# Nanobody variants against a bacterial DNA polymerase beta domain protein region

The target is a DNA polymerase beta domain protein region from bacteria.

Target sequence: MLDLSPTEQAEIREILARILPEKTEAWVFGSRATSRARRFSDLDLLIRADAPLSFGMLAELEEAFSESDLPFRVDVVDAHRISDEFRAHITAELQHFPVNAGGR

Starting nanobody, numbered sequentially along its chain: QLQLVESGGGLVQPGGSLRLSCEASGFAVSDYTIYWYRQAPGKQRELVAFINKFGIPYYADSVKGRFTISRDNAKNTVYLQMNSLRPEDTAIYYCAKDGLEGGRTRLYWGKGTPVTVSS

Predicted starting complex, target first:
């Protein structure tokens, strides 16, 4: 279970859906995926689209999260830009984060 | 006391190189995303590169292939190596760190270091 409130999840999903391409997948890793999060722990997101995320999308995400009501920093990691070693290290803790709020 | 101090700016000819430094105190650069922004006269401040806490760098298209961001954790410093400089790179360059204030995210800014690319 993700260590995020329903309100926080809705805000994150709205931001991701507005900025990222339609077929983008997201996962949570780190402390919020492993029940070790504290009140202000970062949210670590792994994002995978068909191609590496553009800098424009990354800049828009940073701006949107900095203007949000979220009480923590959000780190976006592009799955196309990580090493195989990094991916293997986090694979067991990944928890899917639904980006498309329309269905759920 | 959180502080970010930029240095390494100056006057350089087109095609030249400069290395900017952002030395941090009061926090570890490896725990945060560190950004380089620039602001040219009469323009809005723009993000040019950043390095996240995992050490993964990202670059604006306008600087990709010419600029390299890096981090030295032992010196608590983030660098911006700027090669093949062009007149349009002329700006005041700022480093910034993300963080929380009052339960909201915000950027903390350095004072800036000026870069002029001119013949």
């Amino acid at each position: 279970m993700l260590d995020l409130s329903p309100t926080e999840q809705a805000e994150i999903r709205e931001i991701l859906a507005r900025i990222l391409p339609e077929k983008t997948e997201a996962w949570v890793f780190g402390s919020r995926a492993t029940s070790r999060a504290r009140r202000f722990s970062d949210l670590d997101l792994l994002i995978r689209a068909d191609a590496p995320l553009s800098f424009g999308m990354l800049a828009e995400l940073e701006e949107a999260f900095s203007e949000s009501d979220l009480p923590f920093r959000v780190d976006v990691v592009d799955a196309h830009r990580i090493s195989d070693e990094f991916r293997a290290h986090i694979t067991a803790e990944l928890q899917h984060f639904p980006v498309n709020a329309g269905g759920r | 006391q959180l502080q970010l101090v930029e240095s390494g700016g100056g006057l350089v000819q087109p095609g030249g190189s400069l290395r900017l430094s952002c030395e941090a105190s009061g926090f570890a650069v490896s725990d945060y995303t560190i950004y380089w922004y620039r602001q040219a006269p009469g323009k809005q401040r723009e993000l040019v590169a950043f390095i996240n806490k995992f050490g993964i760098p990202y670059y604006a298209d306008s600087v990709k292939g010419r600029f390299t961001i890096s981090r030295d954790n032992a010196k608590n410093t983030v660098y911006l190596q700027m090669n093949s400089l062009r007149p349009e790179d002329t700006a005041i360059y700022y480093c910034a760190k993300d963080g929380l204030e009052g339960g909201r995210t915000r950027l903390y800014w350095g004072k800036g270091t000026p870069v002029t690319v001119s013949s």

All structures and outcomes here are computed predictions, and none has been tested experimentally.

## Leucine 100 to tryptophan

Leu100, in the binder's CDR3 loop, rests against the target's Phe40, Pro71 and Phe72. The predicted effect of tryptophan, judged against the starting design, is a reduction in binding. No reliable pose emerges, and the double ring may be too bulky here. Leucine stays.

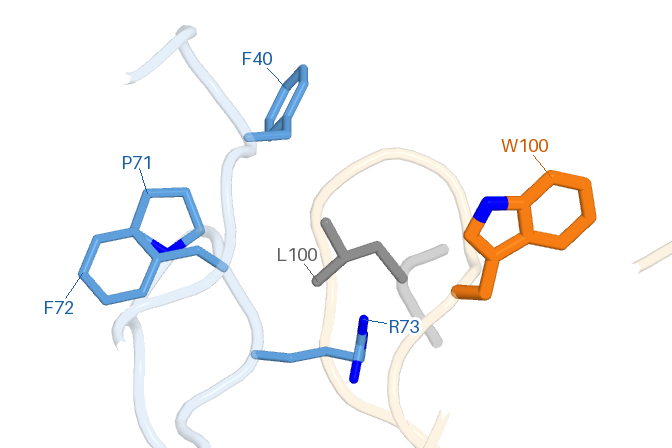
Leucine 100 (gray) to tryptophan (orange), laid onto the earlier pose, with target Phe40, Pro71, Phe72 and Arg73 in blue. Dashes in these pictures mark polar contacts in a single prediction; the text goes by what most predictions agree on, which may be fewer bonds.

## Lysine 53 to arginine

Lys53 in CDR2 forms salt bridges with the target's Asp42, Asp44 and Asp75. With arginine, modelled association is disfavored relative to the start, and the pose is uncertain. The charge is unchanged, so this acidic cluster probably suits lysine's compact tip better.

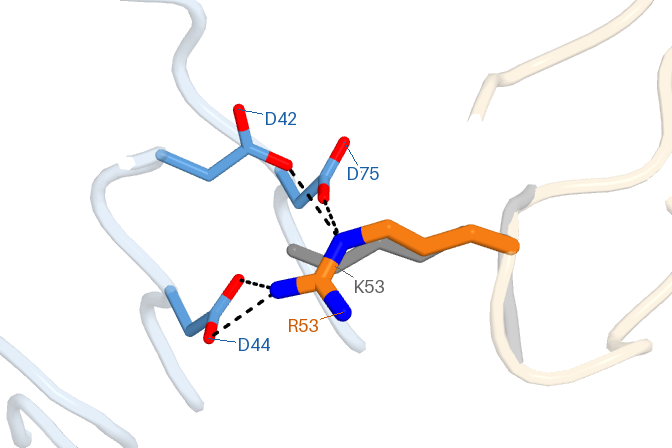
Lysine 53 to arginine, beside target Asp42, Asp44 and Asp75.

## Phenylalanine 54 to asparagine

Phe54 in CDR2 nestles among the target's Phe29, Asp44, Val77 and Phe86. The model suggests that asparagine greatly hinders recognition. It cannot place this variant reliably, but a small polar amide is likely a poor substitute for a ring in this mostly hydrophobic patch.

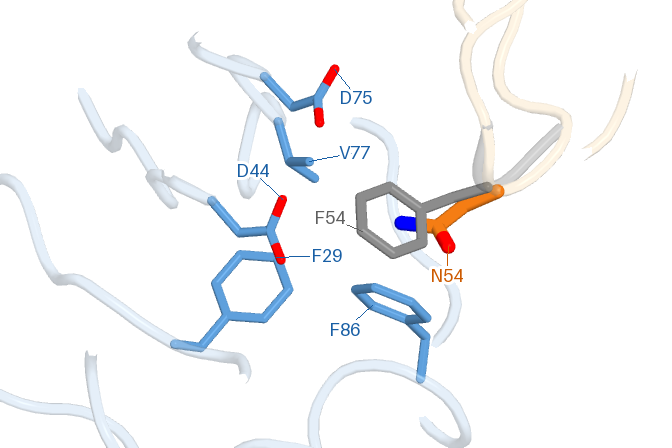
Phenylalanine 54 to asparagine, laid onto the earlier pose, with target Phe29, Asp44, Val77 and Phe86.

## Leucine 100 to tyrosine

This variant puts a phenol where the binder's Leu100 meets target Phe40, Pro71 and Phe72. Its predicted affinity decreases from the start, with no dependable pose. Together with tryptophan, it suggests that large aromatic side chains fit poorly here.

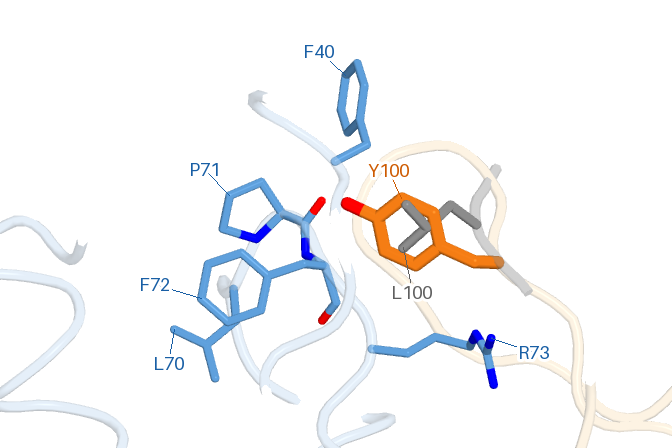
Leucine 100 to tyrosine, near target Phe40, Pro71 and Phe72.

## Asparagine 52 to tryptophan

Asn52 in CDR2 only grazes the target's Val76 and Val77. The computed effect of tryptophan is a large reduction in binding, so the start remains the best design so far. The pose is unresolved, though such a large ring could disturb the loop carrying the binder's Lys53 and Phe54.

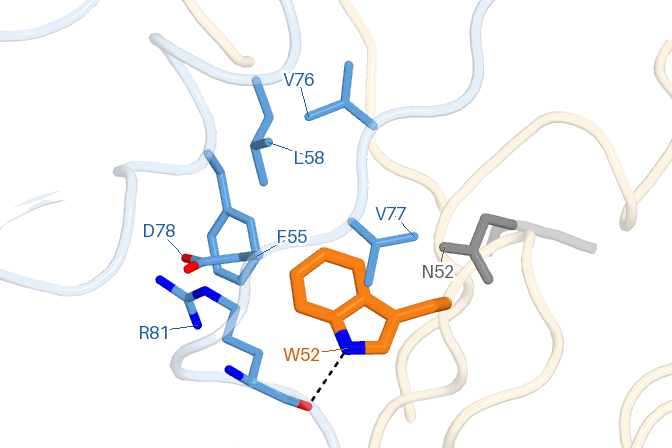
Asparagine 52 to tryptophan, among target Phe55, Leu58, Val76 and Val77.

## Leucine 100 to isoleucine

The binder's Leu100, against target Phe40, Pro71 and Phe72, becomes an isomer that branches closer to the backbone. Predicted association is favored over the start, making this the best design so far.

Ile100 touches target Pro71, Phe72 and Arg73, and the binder's Thr33 gains a hydrogen bond to Arg73. With size and hydrophobicity essentially unchanged, shape is the likely advantage.

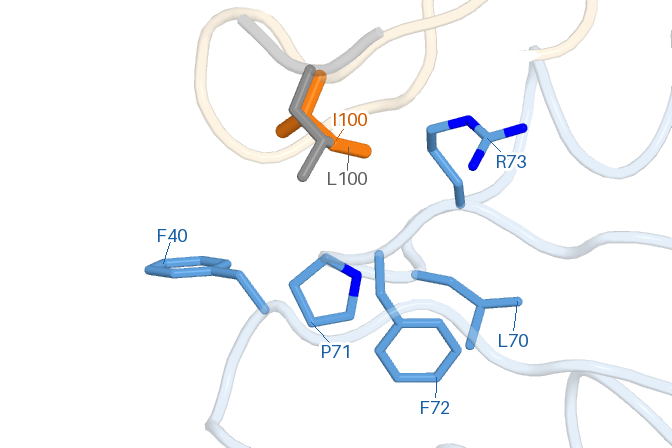
Leucine 100 to isoleucine, with target Phe40, Pro71, Phe72 and Arg73.

## Asparagine 52 to threonine

On the Ile100 design, threonine replaces the binder's Asn52, which lightly touches target Val76 and Val77. The model suggests that this severely hinders recognition, and it finds no convincing pose. Since a small replacement fares badly too, bulk cannot be the whole explanation. Asparagine may help hold CDR2 in shape.

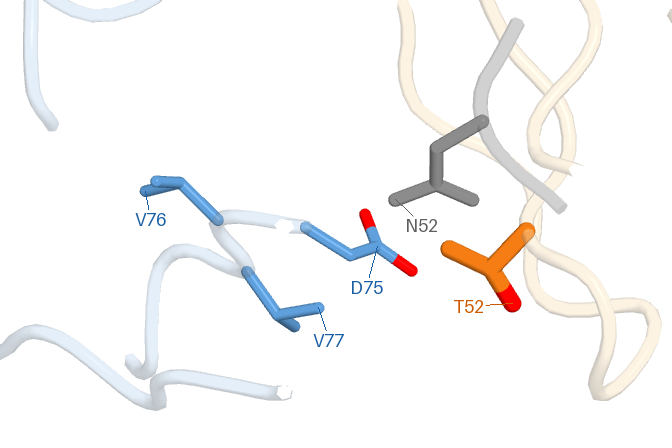
Asparagine 52 to threonine, beside target Asp75, Val76 and Val77.

## Glycine 99 to proline

Gly99 in CDR3 brushes the target's Arg73. The proline variant's predicted affinity decreases, so glycine stays.

Proline makes the same faint contact, but the binder's Thr33 loses its hydrogen bond to target Arg73, while Leu47 and Ile100 lose their packing against target Ala59 and Phe72, respectively. The rigid ring probably restricts a backbone shape that glycine allows.

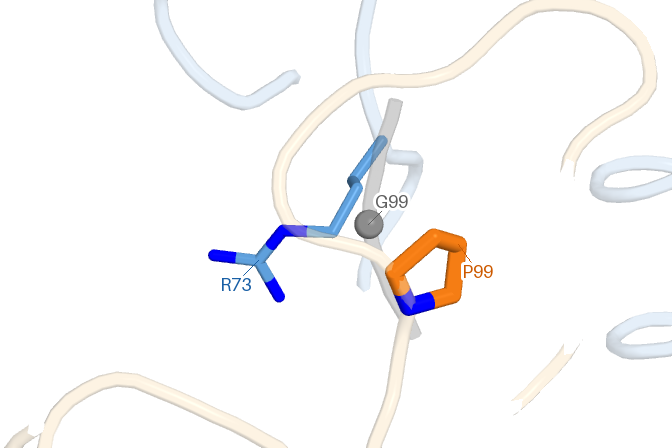
Glycine 99 to proline, next to target Arg73.

## Glycine 103 to threonine

Gly103 in CDR3 skims the target's Asp69, Leu70 and Pro71. Judged against the Ile100 design, the predicted effect of threonine is weaker binding. It adds no firmer contact, and the bond from binder Thr33 to target Arg73 disappears. Branching near the backbone may strain the loop.

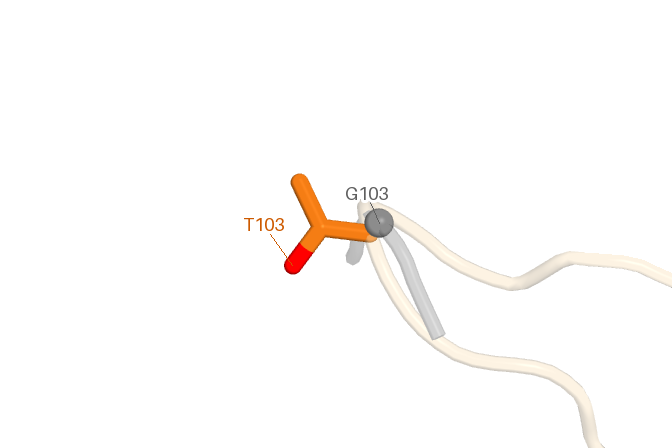
Glycine 103 to threonine, with no target residue close enough to be drawn.

## Isoleucine 100 to aspartate

The binder's Ile100 lies against target Pro71, Phe72 and Arg73. With aspartate, modelled association is disfavored, and isoleucine is retained.

Asp100 scarcely reaches Arg73, and binder Thr33 and Leu47 lose their contacts with target Arg73 and Ala59, respectively. A nearby opposite charge apparently cannot make up for lost hydrophobic packing.

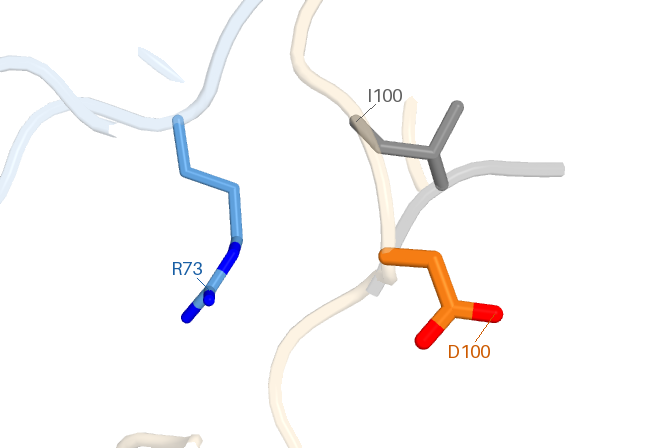
Isoleucine 100 to aspartate near target Arg73, with the old binder laid onto the new pose.

## Arginine 104 to histidine

In the best design so far, Arg104 of CDR3 lies loosely along the target from Glu67 to Leu70. The model suggests that histidine hinders recognition.

His104 hydrogen bonds to the backbone of target Ser68, but binder Thr33 loses its bond to target Arg73. Giving up a positive charge beside the acidic Glu67 and Asp69 is a plausible cost.

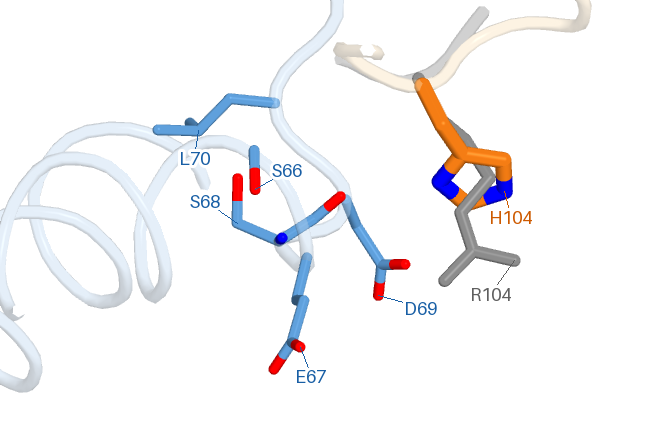
Arginine 104 to histidine, alongside target Ser66 through Leu70.

## Tyrosine 58 to asparagine

Tyr58 in CDR2 leans on the target's Phe55, Leu58 and Arg81. The asparagine variant's predicted affinity increases, and the replacement is carried forward with Ile100.

Asn58 still touches Phe55 and now hydrogen bonds to Arg81. A compact polar partner seems to suit that arginine better than a broad ring does.

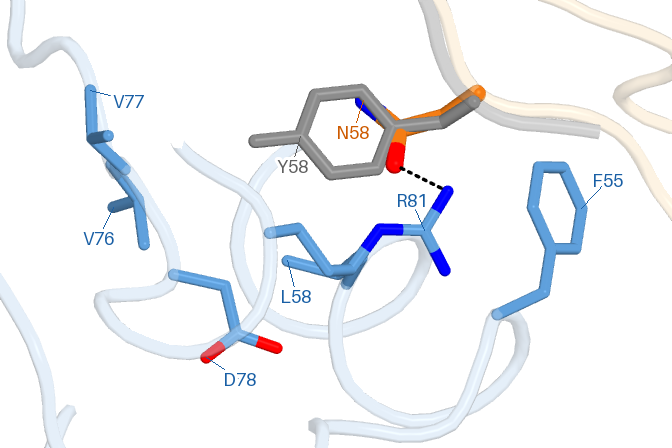
Tyrosine 58 to asparagine, with target Phe55, Leu58 and Arg81.

## Proline 57 to aspartate

Pro57 in CDR2 has no consistent contact with the target. The computed effect of aspartate on binding is an improvement, and it joins the best design so far.

The backbone of Asp57 hydrogen bonds to target Arg81, while binder Thr105 gains bonds to the backbone of target Ser66 and Ser68. A freer backbone and a negative charge near Arg81 could both contribute.

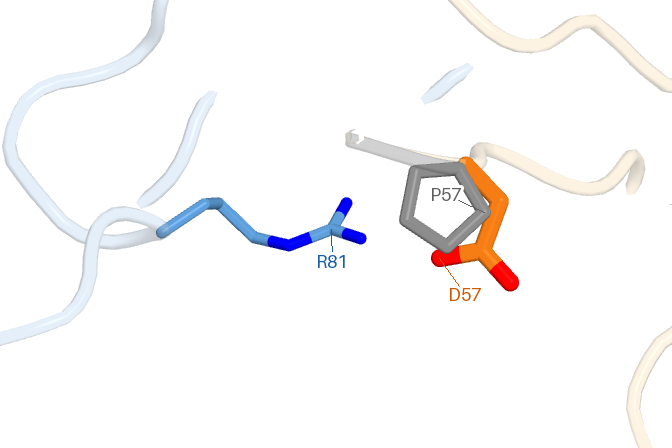
Proline 57 to aspartate, near target Arg81.

## Leucine 107 to arginine

Leu107 in CDR3 sits against the target's Ser66. For the binder carrying arginine, predicted association is favored over the best design so far, so this replacement is kept too.

Arg107 only grazes target Glu62 and Ser66, but other contacts shift. Binder Thr33 switches its hydrogen bond from target Arg73 to Asp75, binder Asp98 bonds to Ser66, and Ile100 reaches target Phe40, while Phe54 loses its packing on Asp75. The benefit may come from this resettling, or from positive charge near Glu62.

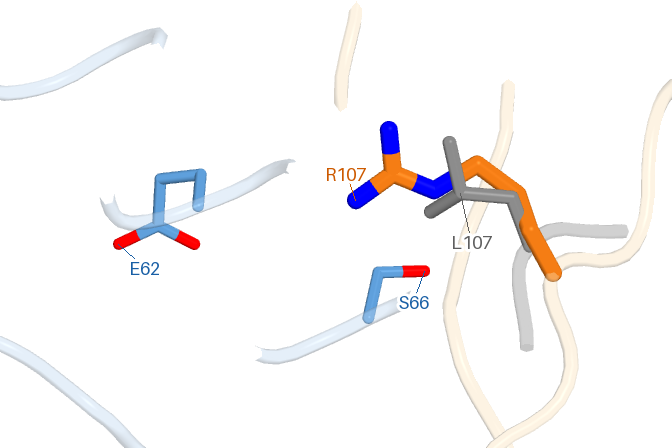
Leucine 107 to arginine, beside target Glu62 and Ser66.

## Glycine 103 to phenylalanine

The binder's Gly103 now makes glancing contact with target Phe40, Leu70 and Pro71. The model suggests that phenylalanine leaves recognition about the same, so glycine remains.

The ring settles against target Arg39 and Phe40 without evident benefit. Its tolerance hints that threonine's problem is shape more than size, although the surrounding designs differ.

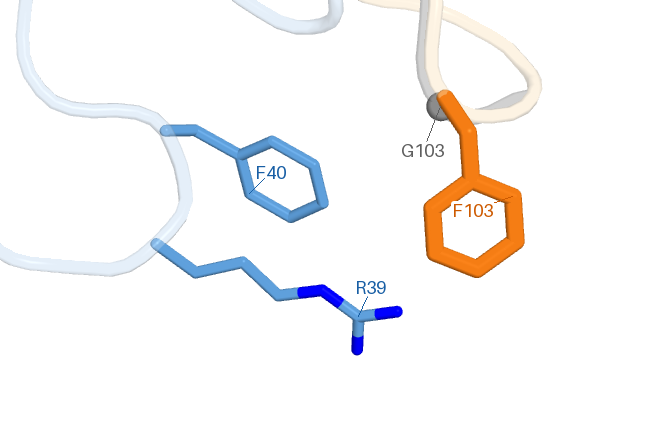
Glycine 103 to phenylalanine, with target Arg39 and Phe40.

## Tyrosine 32 to phenylalanine

Tyr32 in CDR1 rests on the target's Arg73. The phenylalanine variant's predicted affinity is maintained, and the replacement is not adopted. Phe32 makes the same contact, suggesting that the hydroxyl contributes little.

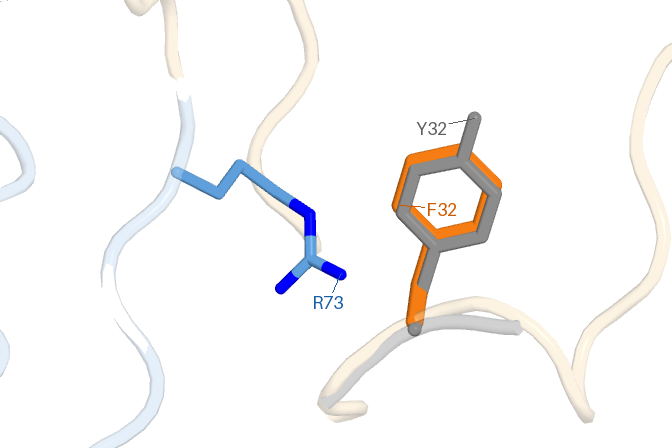
Tyrosine 32 to phenylalanine, next to target Arg73.

## Aspartate 98 to histidine

Asp98 in CDR3 hydrogen bonds to the target's Ser66 and touches Arg73. Judged against the best design so far, the predicted effect of histidine is a reduction in binding.

His98 contacts target Glu62, Ser66 and Arg73, and binder Phe50 gains contact with target Leu58. That extra packing probably cannot repay the loss of the hydrogen bond and the negative charge near Arg73.

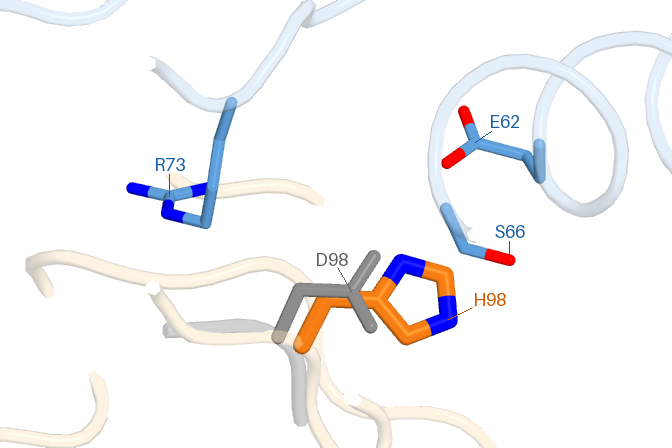
Aspartate 98 to histidine, among target Glu62, Ser66 and Arg73.

## The design with Asp57, Asn58, Ile100 and Arg107

The best design overall combines proline 57 to aspartate, tyrosine 58 to asparagine, leucine 100 to isoleucine and leucine 107 to arginine. Its predicted binding is far better than the starting nanobody's.

Final sequence: QLQLVESGGGLVQPGGSLRLSCEASGFAVSDYTIYWYRQAPGKQRELVAFINKFGIDNYADSVKGRFTISRDNAKNTVYLQMNSLRPEDTAIYYCAKDGIEGGRTRRYWGKGTPVTVSS

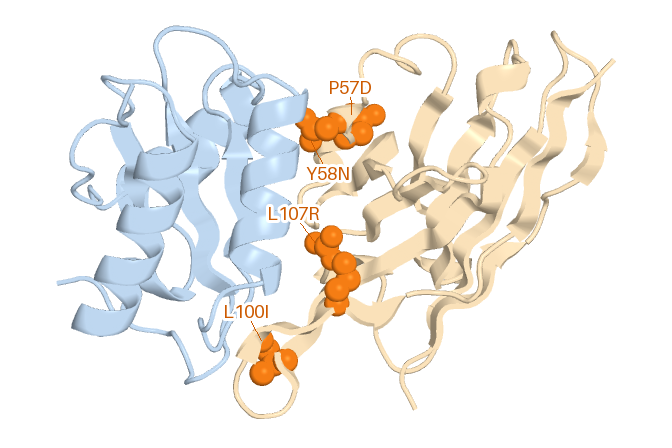
The final complex, with the target pale blue, the binder pale orange and the side chains that differ from the start as orange spheres.

## What this target wants from a binder

In CDR2, the predictions favor lysine at 53 for the target's aspartate cluster, a hydrophobic ring at 54, and asparagine at both 52 and 58. Aspartate is preferred to proline at 57. In CDR3, they favor aspartate at 98, flexible glycine at 99, aliphatic isoleucine at 100, and arginines at 104 and 107 near acidic target residues.

Either tyrosine or phenylalanine serves at binder position 32. The binder's Leu47, Phe50 and Ala60 surround target Phe55, Tyr35 bonds to target Glu62, and Thr105 bonds to the backbone of target Leu70 and Phe72, though no variant probes these supporting positions.

The predictions argue most strongly against asparagine at binder position 54 and tryptophan or threonine at 52. They also disfavor arginine at 53, proline at 99, large rings or aspartate at 100, threonine at 103, and histidine at 98 or 104.